Comparing minibinder designs against a HicB-like antitoxin

The target is a bacterial protein with a HicB-like antitoxin domain: MHKLTYFAVFEPVATGYSVYFPDIPGCVSYGEDFEEAQKQAADALGLHLYGMEKDGDEIPTPSKVPQVDTETAPGYIISPVSIFPSIVRNELDNRAVKTNLTIPAWLKEIAEAQGVNYSKIFQSALMDYLGIKTK

The starting minibinder has 90 residues: SELQRELQRLLREFARIGRRPDVTDRDLNIIFKKVSRQMQKVSRSGEAVAILEEAVAFLQEFLREPTLTERVRVFANLIIREARQLLRRQ

The predicted pose of the binder on its target:
């Protein structure tokens, strides 16, 4: 299982910490306390790298010594944040997302009478249309 | 320019999302990534200074709104910081 680790800078703010990753511009987070900030930072890292991968971007190489921005508030904390890209990909690729659909009233009436599972039928039909097979 | 208009659009979207009372870190992370990416494109153009200074001004004005949550204020300030980093590099 491949693990990626990047240093994050936890900067104190009025309530809690703001978080940025020196090696990954645009990857930021916030937590009301340090524990929440760590959890949100890991989520942000995973989501950000997943998006870069989907967009075909080259993933930045982690620095051995993070470059802390000169405007970072005193009392900042540097901490490593790790994710497993395969776990993140599985979670994001397989996450169910709500989709709103409209069908004619006569069709809905028949479907309700038979106790149809709309989500299951829609997913199956969409996969068939796209040429995606399931086991 | 195209670069300027796209960044303006993204910053307006950030502000719109940030004004939602139920905004999440994930909502903000998604738009932040887009803004950051566009600012990096801008930084490689001959219009970088003008466009990035405009972005900072927009966010400074947005930050004057009294009803913003701390989460949104933090994200806005982090955009400003990234813009300033890019400005220092010219």
């Amino acid at each position: 299982m491949h693990k990626l680790t990047y240093f994050a800078v936890f900067e104190p703010v009025a309530t809690g910490y703001s978080v940025y990753f020196p090696d990954i511009p645009g990857c930021v987070s916030y937590g009301e306390d340090f524990e929440e900030a760590q959890k949100q930072a890991a989520d942000a890292l995973g989501l950000h790298l997943y998006g870069m991968e989907k967009d075909g971007d080259e993933i930045p190489t982690p620095s051995k010594v993070p470059q802390v921005d000169t405007e970072t508030a005193p009392g900042y904390i540097i901490s490593p944040v790790s994710i497993f890209p395969s776990i993140v990909r599985n979670e994001l690729d397989n996450r169910a997302v709500k989709t709103n659909l409209t069908i004619p009233a006569w069709l809905k009436e028949i479907a309700e009478a038979q106790g149809v599972n709309y989500s299951k039928i829609f997913q199956s039909a969409l996969m068939d249309y796209l040429g995606i097979k399931t086991k | 320019s195209e670069l300027q208009r796209e960044l303006q659009r993204l910053l307006r979207e950030f502000a719109r999302i940030g004004r939602r009372p139920d905004v999440t870190d994930r909502d903000l992370n998604i738009i932040f990534k887009k803004v950051s990416r566009q600012m990096q494109k801008v930084s490689r153009s001959g219009e970088a200074v003008a466009i990035l200074e405009e972005a900072v001004a927009f966010l400074q004005e947005f930050l004057r709104e009294p009803t913003l949550t701390e989460r949104v204020r933090v994200f806005a300030n982090l955009i400003i910081r990234e813009a300033r980093q890019l400005l220092r590099r010219q």

Two binder helices cover the site. Helix 2 runs from the target's Q40 past G26 and H48 to the acidic pair D55 and D57. Helix 4 lies on the target's strand residues S18, V28 and Y30 and reaches its E11 and D69. Every structure and binding outcome here is computed, not measured. Each design is compared with the parent sequence, meaning the best one so far.

Do the binder swaps R37→Y, R81→Y and E82→W together weaken binding?

Prediction: Yes, they do. Binder Y37 gains contacts with target H48, G51 and M52, and W82 rests against target Y20 and V28. However, the two arginines take with them salt bridges to target D55, D57, E11 and D69. Lost charge pairing may be the cost, but the binder also sits differently, and no single swap can be blamed.

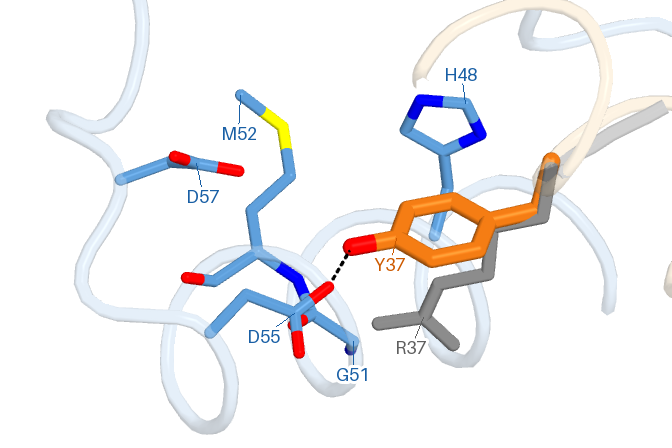
R37→Y near target H48, M52, D55 and D57, with the old binder overlaid on the new pose, the old side chain gray, the new orange and the target blue. The close-ups each come from a single predicted structure, whose polar contacts are dashed; the discussion ignores those that don't recur across predictions.

For K33→R, in which direction does binding move, if any?

Prediction: Upward; binding improves. Arginine keeps lysine's contacts with target H48, G51 and D55 and adds a salt bridge to D57, perhaps because its broad charged tip spans both acids. Binder N29 also settles against target A44. R33 joins the parent sequence.

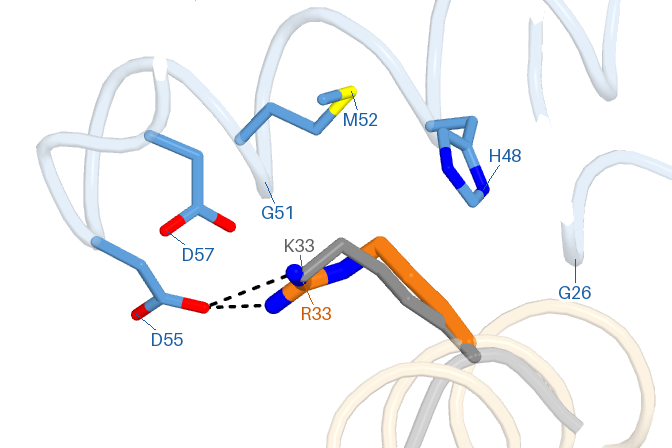
K33→R with target H48, G51, D55 and D57.

What happens to binding with I30→G?

Prediction: It likely stays put. Removing the side chain nearly ends contact with target L47. Elsewhere, binder R26 gains a salt bridge to target D43 while R33 loses its bridge to target D57. The isoleucine seems dispensable, though the parent sequence retains it.

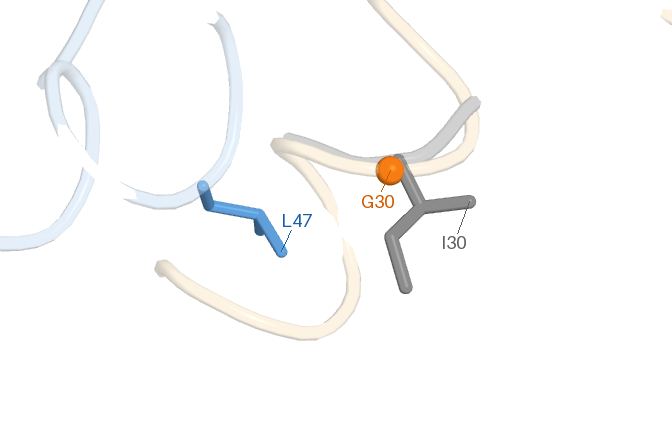
I30→G beside target L47.

How do R26→Y, N29→Y and R88→Q together alter recognition of the target?

Prediction: Recognition worsens greatly. Both tyrosines lean on target L47, and Y29 hydrogen-bonds to target H48. Q88, however, makes no lasting contact where arginine pairs with target D69 and E71. Either that loss or the added bulk could be responsible.

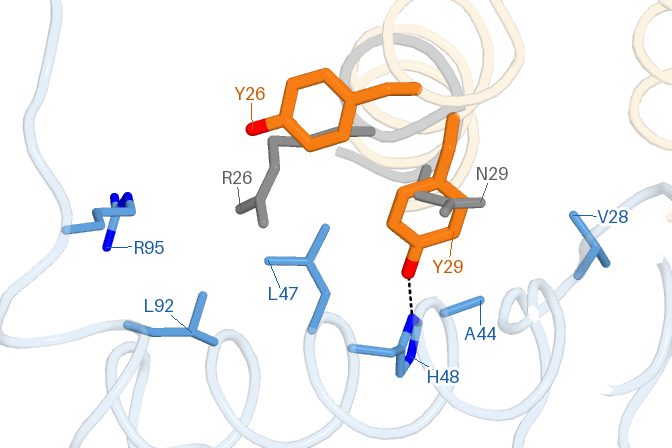
R26→Y and N29→Y among target A44, L47, H48 and R95.

Would you keep R33→E or drop it?

Prediction: Drop it; binding suffers badly. Glutamate hydrogen-bonds to target H48 but forfeits the salt bridges to D55 and D57. A negative charge near those two acids is probably repelled.

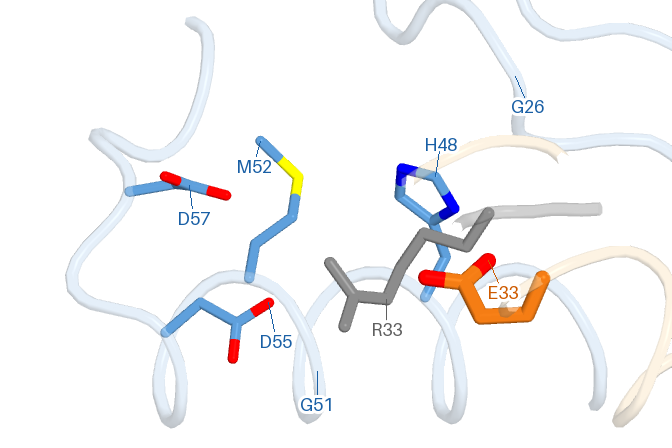
R33→E with target H48, G51, D55 and D57.

Does F32→V weaken binding?

Prediction: No, it strengthens it. Phenylalanine lies against target G26 and V28, which valine only grazes. Meanwhile, binder S36 gains a hydrogen bond to the backbone of target P25, E82 meets that same proline, and L78 reaches target Y20. The smaller side chain may let its neighbours seat better. V32 is carried forward.

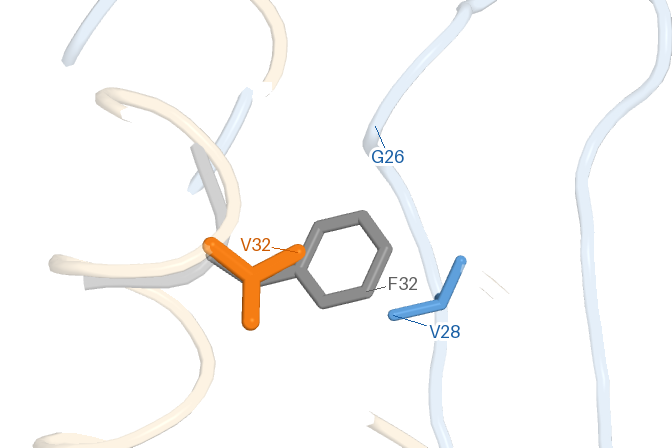
F32→V beside target G26 and V28.

For R37→N, V74→F and F75→L combined, which way does binding move, if at all?

Prediction: Downward; binding deteriorates sharply. N37 loses the salt bridges to target D55 and D57. On the target's strands, F74 gives up contact with S18, and L75 with S29. Both helices lose interactions, so we cannot tell which swap matters most.

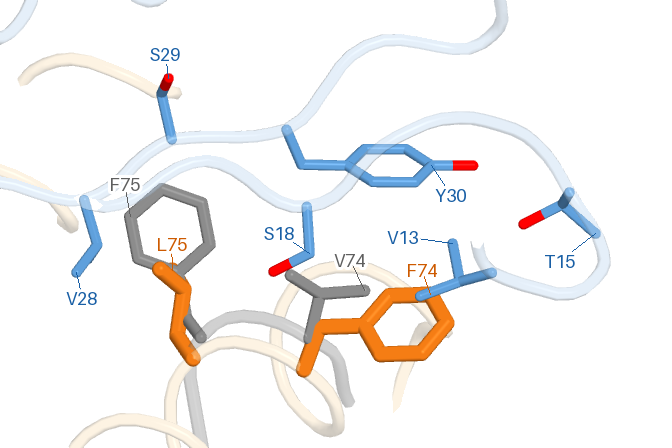
V74→F and F75→L with target V13, S18, V28, S29 and Y30.

What becomes of binding with S36→T?

Prediction: It likely goes down. Serine hydrogen-bonds to the target backbone at P25 and G26, whereas threonine merely rests on G26. Binder E82 also loses its hold on this loop. Threonine still has a hydroxyl, so its extra methyl group presumably spoils a close fit.

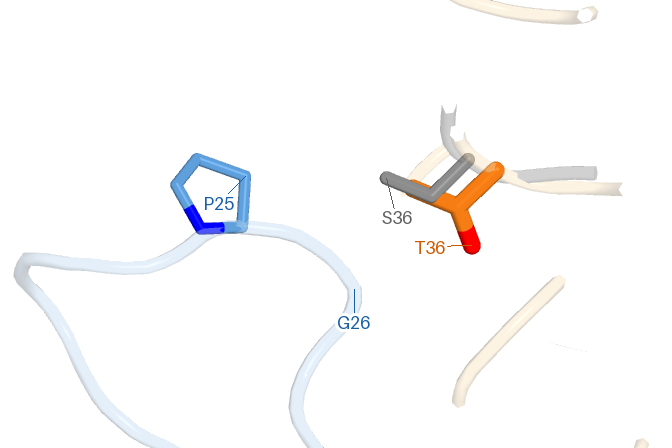
S36→T beside target P25 and G26.

How does R37→K alter the way the binder recognises the target?

Prediction: Recognition is unchanged. Lysine is less snug against target D55 but keeps the salt bridges to both D55 and D57, suggesting that either positive side chain serves. The parent sequence stays as it is.

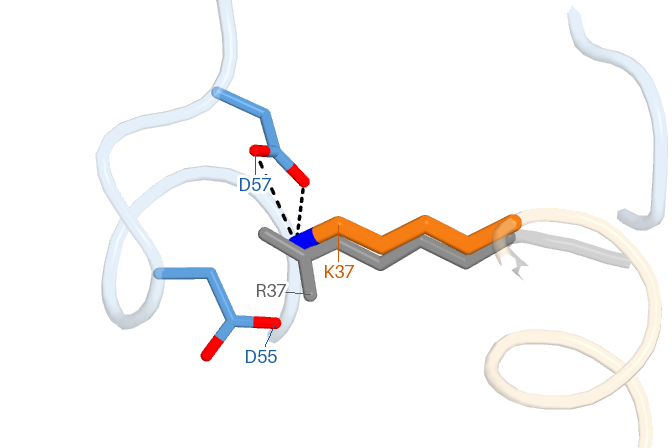
R37→K with target D55 and D57.

Would you keep I30→L or drop it?

Prediction: Either way; binding doesn't shift. Leucine sits against target L47, which isoleucine only brushes in this parent sequence. Taken with the glycine design, this suggests that position 30 contributes little. The swap is set aside.

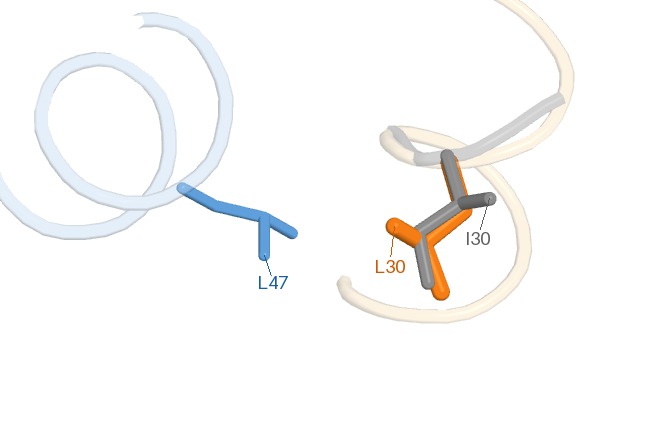
I30→L beside target L47.

Do D25→N, R37→K and L78→N together weaken binding?

Prediction: No, they strengthen it. N25 keeps a hydrogen bond to target Q40 and adds one to the backbone of target Y30, plausibly because an amide can donate where aspartate cannot. N78 trades contact with target Y20 for a hydrogen bond to S18, while staying on V28. K37 retains both salt bridges. Since R37→K alone is neutral, the asparagines are the likelier source of the gain, though their shares are unknown. All three swaps enter the parent sequence.

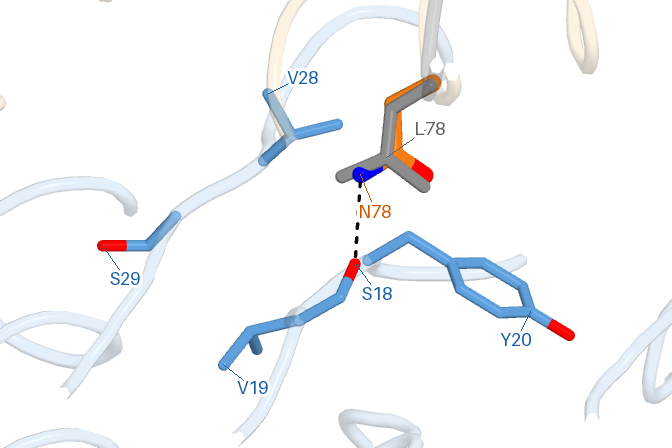
L78→N among target S18, Y20 and V28.

For E82→D, what is the direction of any change in binding?

Prediction: There is no directional change. The shorter acid loses touch with target P25 but preserves the hydrogen bond to the G26 backbone, which may be enough. The parent sequence keeps E82.

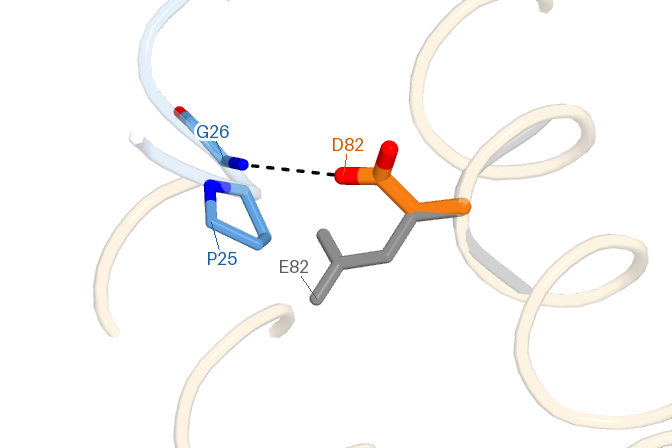
E82→D beside target P25 and G26.

What happens to binding in the V74→S design?

Prediction: It likely stays put. Valine touches target V13, S18 and Y30; serine leaves V13, stays on Y30 and hydrogen-bonds to S18. Binder N78 also gains a bond to the backbone of target V19, so polar contacts may offset the lost packing. V74 remains.

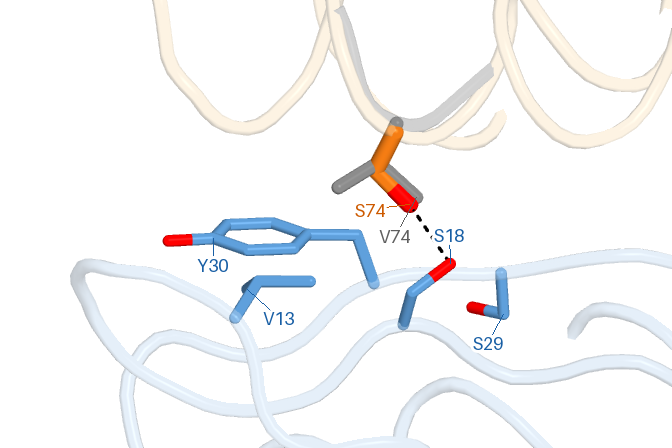
V74→S with target V13, S18 and Y30.

How does R33→T alter recognition?

Prediction: Recognition is unchanged. Threonine gives up target G51 and the D55 salt bridge but hydrogen-bonds to H48. This parent sequence apparently does not need a positive charge at 33, perhaps because binder K37 still pairs with both acids. R33 stays.

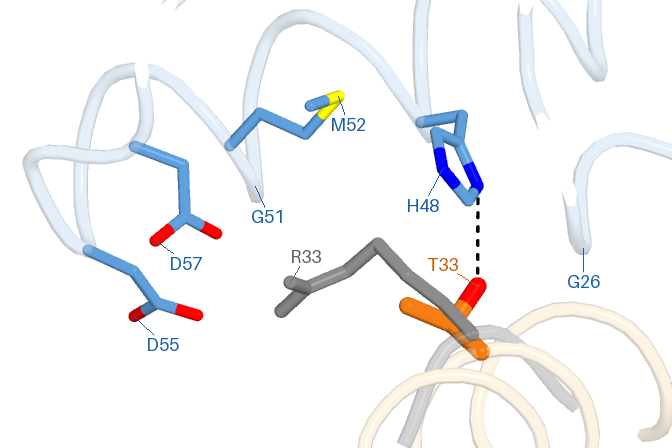
R33→T with target H48, G51 and D55.

Would you keep or drop R33→V?

Prediction: Either way; binding holds level. Of arginine's contacts, valine preserves only the one with target H48, and the contacts do not clearly explain why this costs nothing. Since two uncharged residues are tolerated, glutamate's penalty looks like repulsion, although it arises in an earlier parent sequence. Again R33 stays.

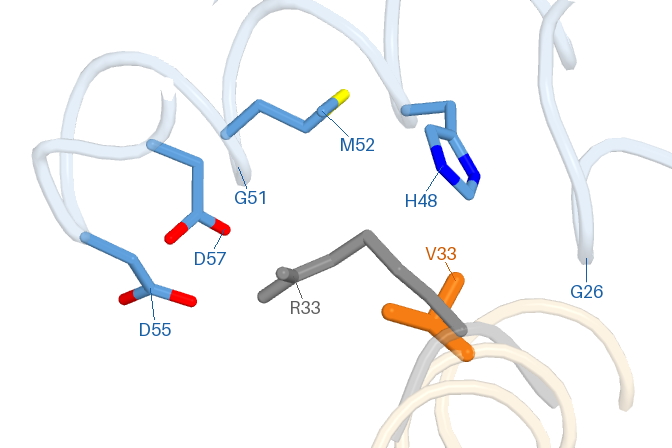
R33→V with target H48, G51 and D55.

Does S36→L weaken binding?

Prediction: Yes, severely. Leucine lies against target G26 and cannot make serine's hydrogen bond to the P25 backbone. Along helix 2, binder R26, N29 and R33 lose contact with target L47, A44 and H48 respectively, although R33 gains bonds elsewhere. As with threonine, extra bulk seems to disturb the fit, and S36 is retained.

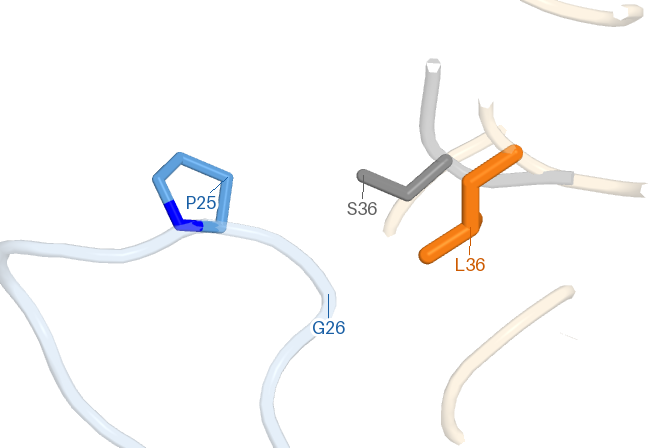
S36→L beside target P25 and G26.

The best design overall carries D25→N, F32→V, K33→R, R37→K and L78→N, and is predicted to bind far better than the start: SELQRELQRLLREFARIGRRPDVTNRDLNIIVRKVSKQMQKVSRSGEAVAILEEAVAFLQEFLREPTLTERVRVFANNIIREARQLLRRQ

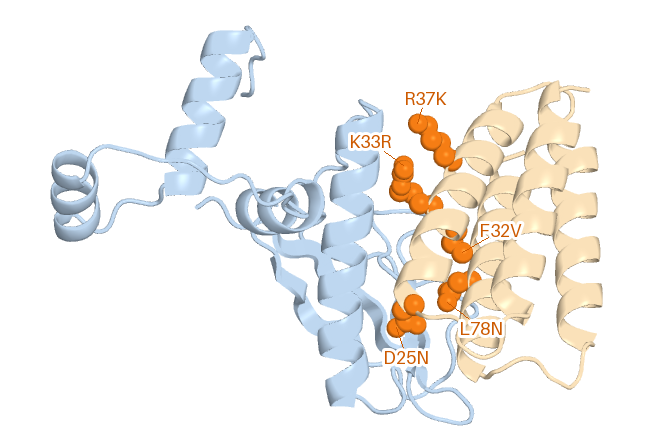
The final complex, with the target pale blue, the binder pale orange and side chains that differ from the start as orange spheres.

So what does this target want from a binder? On helix 2, the predictions favor small side chains facing the target's P25–G26 loop: serine at 36 to bond to the backbone, and valine over phenylalanine at 32. They accept lysine or arginine at 37, opposite target D55 and D57. At 33, arginine outranks lysine, though threonine and valine match it in the best design. Position 30 is permissive.

On helix 4, the favored design lays V74 and F75 on the target's strands, with serine tolerated at 74. Either acid at 82 can bond to target G26, and R81 and R88 pair with the acidic patch around target D69. Asparagines at 25 and 78 supply a hydrogen bond from each helix to the strands. Support for positions 25, 75, 78, 81 and 88 comes only from combined swaps.

The predictions argue against anything bulkier than serine at 36, an acid at 33, and combinations that introduce aromatic rings while giving up salt bridges to the target's acids.